# Reading nanobody variants against PncC

The target is the nicotinamide-nucleotide amidohydrolase PncC from Eubacteriales.

Target sequence: MITLTDIDVIKLLRKNNLNADTLQENVVAKLREKGVRLATAESCTGGLLSERITAVSGASDVFDFGVCTYANEMKHKVLGVSNETLSVLGAVSAETAMQMAEGARKISGADLAVSTTGIAGPTGGTPEKPIGLVFCGISTKDKSYAVKLMLGGSINKTNSRSYIRKLTSDAVFLTILSILQ

Starting nanobody, numbered sequentially along the chain: QVQLVESGGGLVQAGGSLKVSCAASGRTSSIKTMAWFRQAPGKEREFVSGIIDDDLIIYADSVKGRFTISRDNTKNTVSLQMDSLKPEDTAVYYCAAGPKRSILMPHPSQYDYWGQGTQVTVSS

All structures and binding effects described here are computed, not measured.

## 1. Position 58

What does p.Ile58Val do to binding, given that this CDR2 isoleucine rests against the target's Ile2? It is predicted to impair binding greatly, so the starting nanobody remains the parent sequence. Valine keeps Ile2 and adds Leu4, which hardly explains the drop. Elsewhere, binder Ile103 leaves the target's Gln181, and binder Asp61 loses its hydrogen bond to the Thr3 backbone.

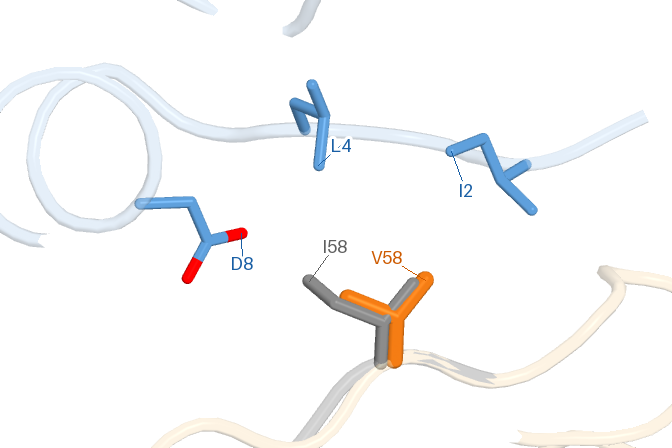
The p.Ile58Val swap beside target Ile2, Leu4 and Asp8, with the old side chain gray, the new one orange and target residues blue. Each close-up shows one of several predicted models, with close polar atoms joined by dashes; some don't hold up in repeat predictions, and the text doesn't count them.

## 2. Position 104

In CDR3, Leu104 contacts the target's Ile2, Leu4, Thr175 and Ser178. Is p.Leu104Ala a help or a liability? It improves predicted binding, and this variant becomes the parent sequence. Alanine only grazes Ser178, but binder Ile103 now reaches Leu4, while binder Asp55 and Arg101 gain backbone hydrogen bonds with target Lys11 and Asn16. Clearing the space by Leu4 may let the loop settle better.

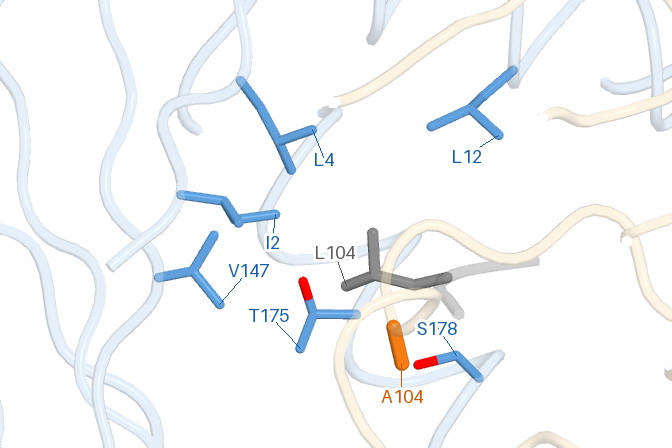
The p.Leu104Ala swap near target Ile2, Leu4, Thr175 and Ser178.

## 3. Positions 58, 101 and 103

Binder Ile58 touches target Ile2, Leu4 and Asp8; Arg101 meets Lys15 and Asn16; Ile103 nestles among Leu4, Leu12, Ala171, Leu174 and Thr175. How do p.Ile58Leu, p.Arg101Ser and p.Ile103Phe together affect binding strength? Computed strength falls sharply. Leu58 retains only Leu4, Ser101 skims Asn16, and Phe103 shifts to Asn16, Leu174, Leu177 and Ser178. The ring may not fit isoleucine's niche, though no swap is isolated here.

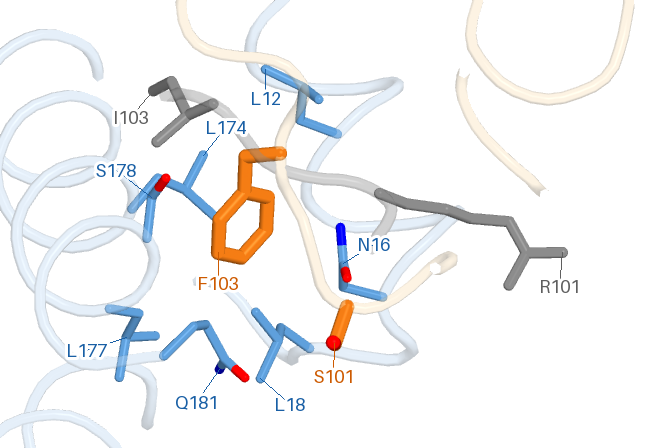
The p.Ile103Phe and p.Arg101Ser swaps near target Asn16, Leu174 and Ser178, with the old binder laid onto the new pose.

## 4. Positions 53, 104 and 106

Binder Asp53 forms a salt bridge with target Lys15, Ala104 brushes Ser178, and Pro106 leans on Ile2. Would you regret ordering p.Asp53Tyr, p.Ala104Ser and p.Pro106Ile together? Probably, as predicted binding gets much worse. No reliable binding arrangement emerges. Losing the negative charge or proline's constraint on the loop could each contribute.

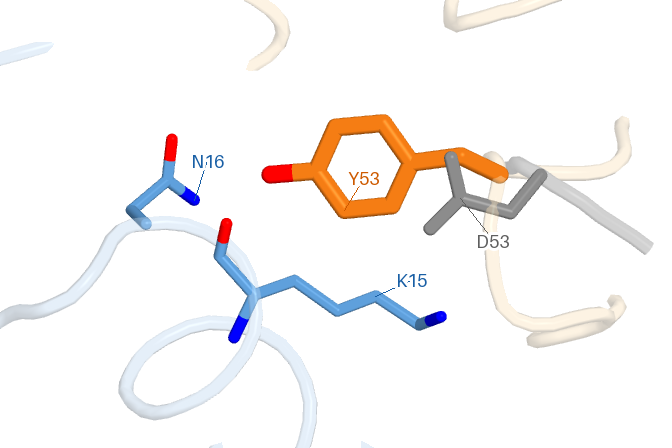
The p.Asp53Tyr swap near target Lys15 and Asn16, laid onto the earlier design's pose.

## 5. Positions 52, 58 and 107

Binder Ile52 lies against target Lys15, Ile58 against Ile2, Leu4 and Asp8, and His107 against Tyr145. Does combining p.Ile52Asp, p.Ile58Tyr and p.His107Ala give better affinity than the parent sequence has? No, the expected affinity is far poorer. The variant cannot be placed with confidence, leaving crowding at 58 and lost packing at 52 or 107 as possible causes.

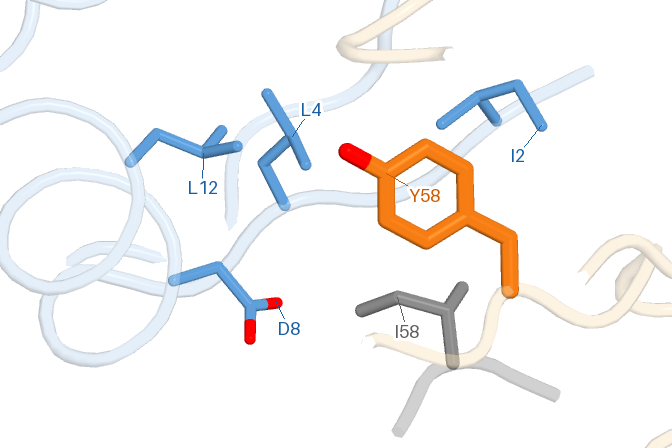
The p.Ile58Tyr swap among target Ile2, Leu4, Asp8 and Leu12.

## 6. Position 55

Asp55 in CDR2 pairs with the charge of target Lys15 and makes a backbone hydrogen bond with Lys11. What does p.Asp55Tyr do to binding? It severely impairs modelled binding. This swap alone leaves the complex without a trustworthy structure, probably because a bulky, neutral ring cannot stand in for a small carboxylate beside lysine.

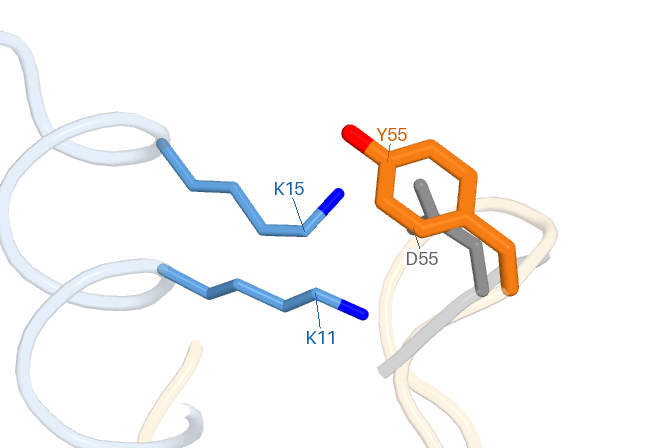
The p.Asp55Tyr swap near target Lys11 and Lys15, laid onto the earlier design's pose.

## 7. Position 102

Ser102 in CDR3 makes only glancing contact with target Leu12 and Ser178. Does p.Ser102Asn improve binding, or is it a liability? It is a predicted liability. Asparagine sits more firmly against Ser178, but binder Ile103 loses Ala171 and binder Asp61 stops packing against Met1. The larger side chain may nudge its neighbor out of place.

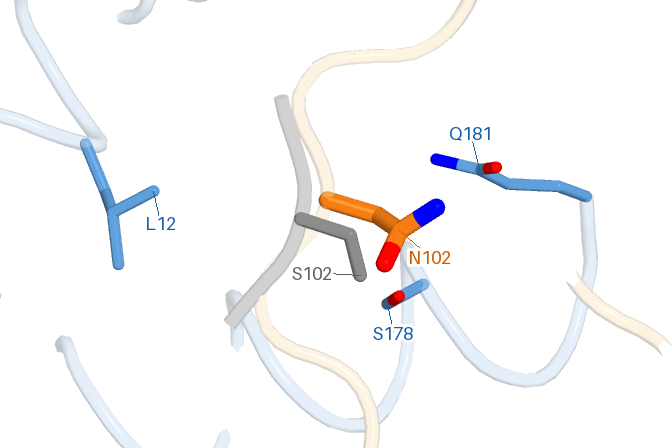
The p.Ser102Asn swap near target Leu12, Ser178 and Gln181.

## 8. Positions 58, 59 and 107

Binder Ile58 covers target Ile2, Leu4 and Asp8, Tyr59 just reaches Ile2, and His107 rests on Tyr145. What is the joint impact of p.Ile58His, p.Tyr59Ile and p.His107Asp? Predicted binding strength decreases steeply. His58 keeps Ile2 and hydrogen-bonds to the Met1 and Thr3 backbone, but Ile59 has no lasting contact and Asp107 only grazes Lys143. Framework residues Phe47 and Asp61 lose contacts with target Ile2 and Met1, respectively. The new hydrogen bonds apparently cannot offset these losses.

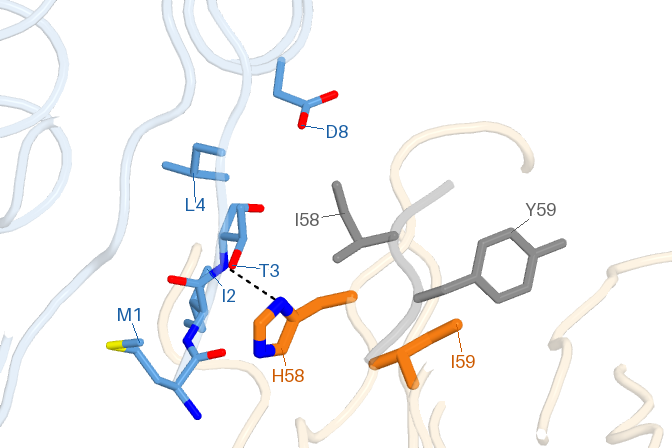
The p.Ile58His and p.Tyr59Ile swaps beside target Met1, Ile2, Thr3 and Leu4.

## 9. Positions 53, 55 and 103

Binder Asp53 and Asp55 both pair with target Lys15, while Ile103 fills the hydrophobic niche around Leu12 and Leu174. Is a variant with p.Asp53Thr, p.Asp55Tyr and p.Ile103Leu an order you would regret? Probably, since computed binding is far worse. No dependable complex forms. Tyr55 has already had that effect alone, so this says little about the other swaps.

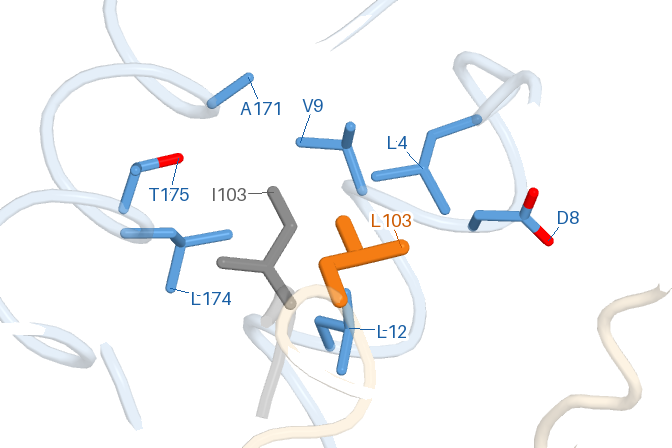
The p.Ile103Leu swap among target Leu4, Leu12, Ala171, Leu174 and Thr175, laid onto the earlier design's pose.

## 10. Position 107

His107 in CDR3 lies against the target's strand residue Tyr145. Does p.His107Phe beat the parent sequence on affinity? No, predicted affinity is poorer. Phenylalanine keeps Tyr145 and adds Ile179, yet binder Ile103 loses Ala171 and Thr175, and binder Asp55 loses its bond with Lys11. The local gain seems to cost a good fit elsewhere.

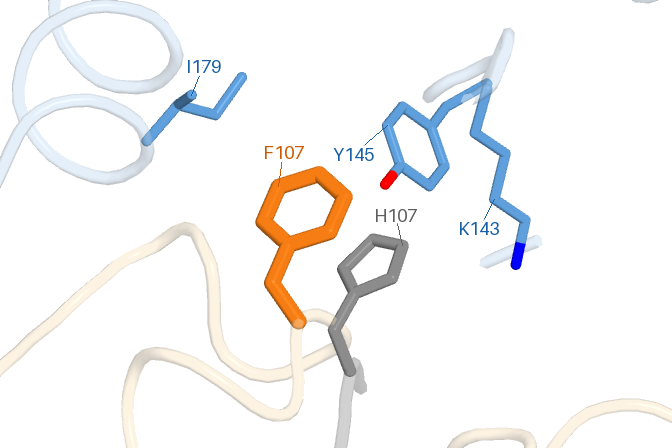
The p.His107Phe swap near target Lys143, Tyr145 and Ile179.

## 11. Positions 58, 101 and 102

Binder Ile58 contacts target Ile2, Leu4 and Asp8, Arg101 contacts Lys15 and Asn16, and Ser102 skims Leu12 and Ser178. What do p.Ile58Tyr, p.Arg101Ser and p.Ser102Arg do to binding? They are predicted to impair it badly. The nanobody's placement becomes uncertain. Added bulk at 58 or 102 is a plausible cause, but the effects cannot be separated.

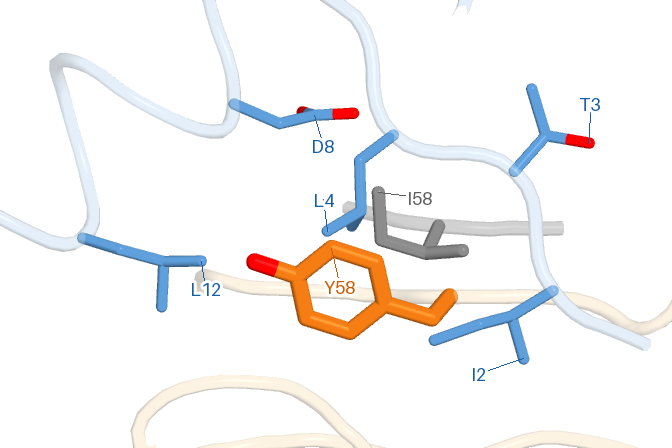
The p.Ile58Tyr swap near target Ile2, Thr3, Leu4, Asp8 and Leu12.

## 12. Position 103

Binder Ile103 is surrounded by target Leu4, Leu12, Ala171, Leu174 and Thr175. On its own, is p.Ile103Phe an improvement or a liability? It is a major liability in the modelled complex. The ring merely brushes Leu12 and Ser178, and the binder's backbone hydrogen bonds with Lys11 and Asn16 vanish. Being hydrophobic seems insufficient here: the shape must also fit.

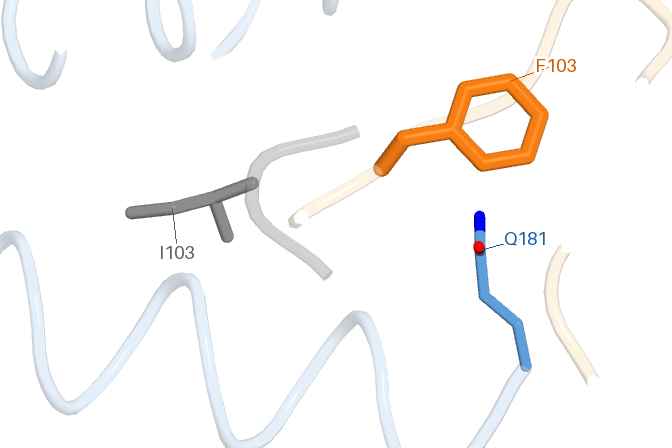
The p.Ile103Phe swap near target Gln181, with the old binder laid onto the new pose.

## 13. Position 101

Arg101 in CDR3 rests on target Lys15 and makes a backbone hydrogen bond with Asn16. How does p.Arg101Ala affect binding strength? Predicted strength increases, making this variant the parent sequence. Alanine preserves the same contacts, so they do not explain the gain. Removing a flexible, positively charged chain beside a lysine may be what helps.

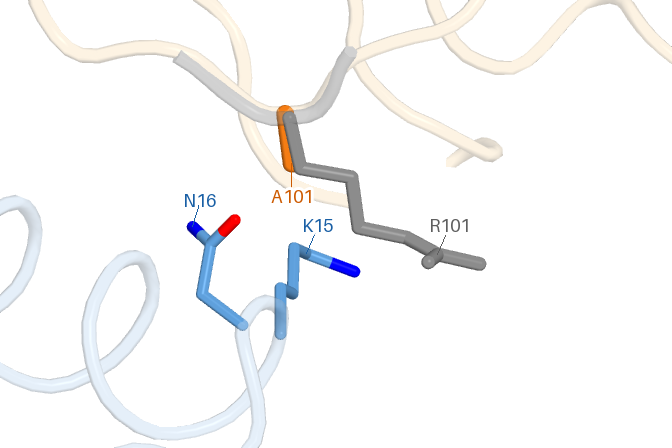
The p.Arg101Ala swap beside target Lys15 and Asn16.

## 14. Positions 58, 104 and 109

Binder Ile58 touches target Ile2, Leu4 and Asp8, Ala104 grazes Ser178, and Ser109 in CDR3 has no consistent partner. Would you regret ordering p.Ile58Val, p.Ala104Leu and p.Ser109Glu together? No, predicted binding improves, and this variant becomes the parent sequence. Val58 keeps Ile2 and Leu4, Glu109 forms a salt bridge with Lys143, and binder Ile103 adds Val147.

The restored Leu104 now lies on target Tyr145, Ser178 and Ile179, away from its original spot by Ile2 and Leu4. Neither Val58 nor Leu104 was favored earlier, so context may matter, and no single swap can take the credit.

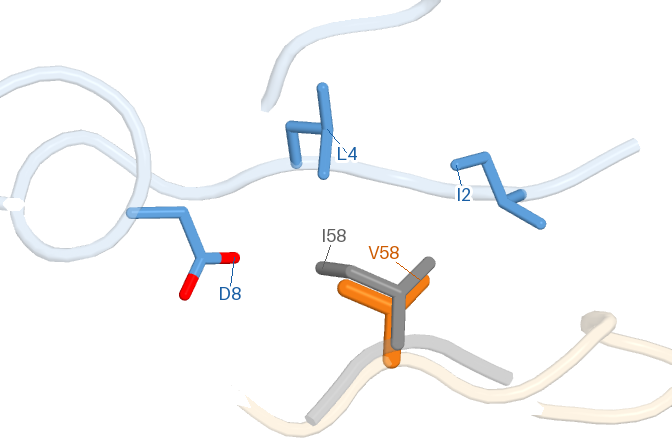
The p.Ile58Val swap against target Ile2, Leu4 and Asp8.

## 15. Positions 55, 59 and 101

Binder Asp55 engages target Lys11 and Lys15, Tyr59 brushes Ile2, and Ala101 meets Lys15 and Asn16. Do p.Asp55Thr, p.Tyr59Asn and p.Ala101Arg raise affinity above that of the parent sequence? No, computed affinity is much poorer. Thr55 offers Lys15 a hydrogen bond in place of the salt bridge, Asn59 still brushes Ile2, and Arg101 bonds with Lys15 and Gln181. Binder Ile103 loses Leu4. A less negative surface facing Lys15 would fit earlier results, though this is not isolated.

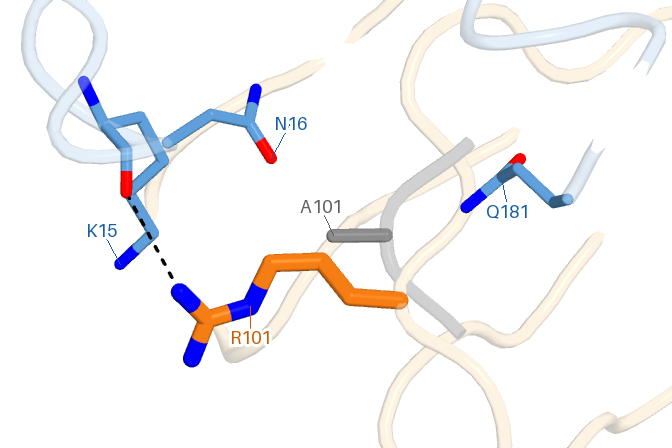
The p.Ala101Arg swap near target Lys15, Asn16 and Gln181, with the old binder laid onto the new pose.

## 16. Position 56

Leu56 in CDR2 spans the target's helical residues Asp8, Lys11, Leu12 and Lys15. What does p.Leu56Gly do to binding? It is predicted to weaken binding drastically. Glycine scarcely reaches Lys15, and binder Asp61 loses a salt bridge with target Lys148. Removing the side chain probably uncovers the helix and loosens the loop.

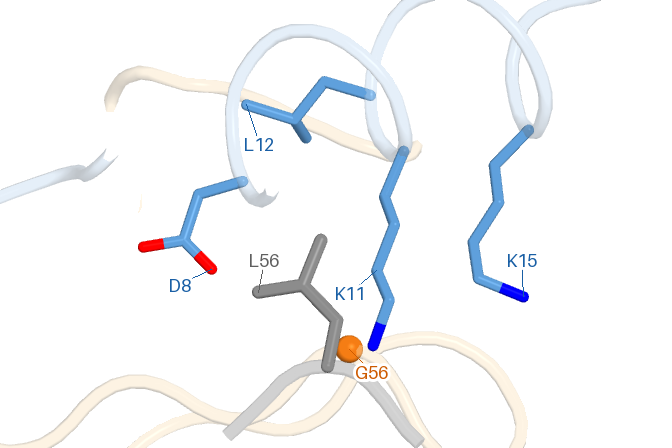
The p.Leu56Gly swap facing target Asp8, Lys11, Leu12 and Lys15.

## What the predictions favor

The best design is variant 14, which carries p.Ile58Val, p.Arg101Ala and p.Ser109Glu relative to the start. It has a confidently modelled interface and is predicted to bind far better than the starting nanobody.

Final sequence: QVQLVESGGGLVQAGGSLKVSCAASGRTSSIKTMAWFRQAPGKEREFVSGIIDDDLIVYADSVKGRFTISRDNTKNTVSLQMDSLKPEDTAVYYCAAGPKASILMPHPEQYDYWGQGTQVTVSS

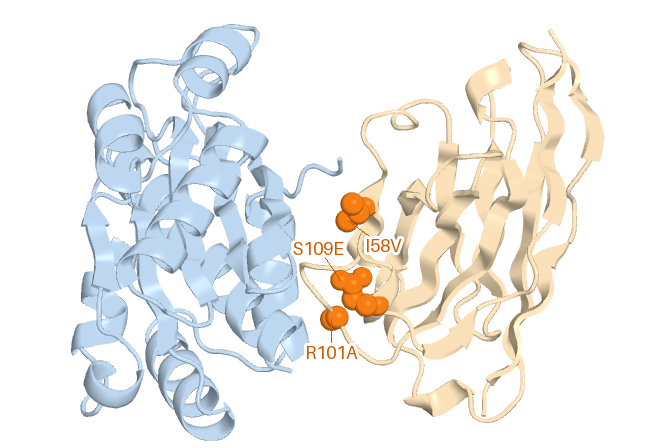
The whole final complex, with the target pale blue, the binder pale orange and side chains that differ from the start as orange spheres.

Around the target's Lys15, the predictions favor aspartates at binder positions 53 and 55, leucine at 56 to cover the helix, and a small, neutral alanine at 101. They favor isoleucine at 103 for the hydrophobic niche between Leu4, Leu12 and Leu174, with a small serine at 102.

Binder Phe47, Val58, Asp61 and Pro106 hold the target's N-terminus. On the Tyr145 side, the favored combination is binder Leu104 and His107, with Glu109 facing target Lys143, although the benefit of Val58, Leu104 and Glu109 appears only as a set.

The predictions argue against tyrosine at 55, glycine at 56, arginine at 101, asparagine at 102 and phenylalanine at 103 or 107. They also suggest being wary of any extra contact that unseats binder Ile103.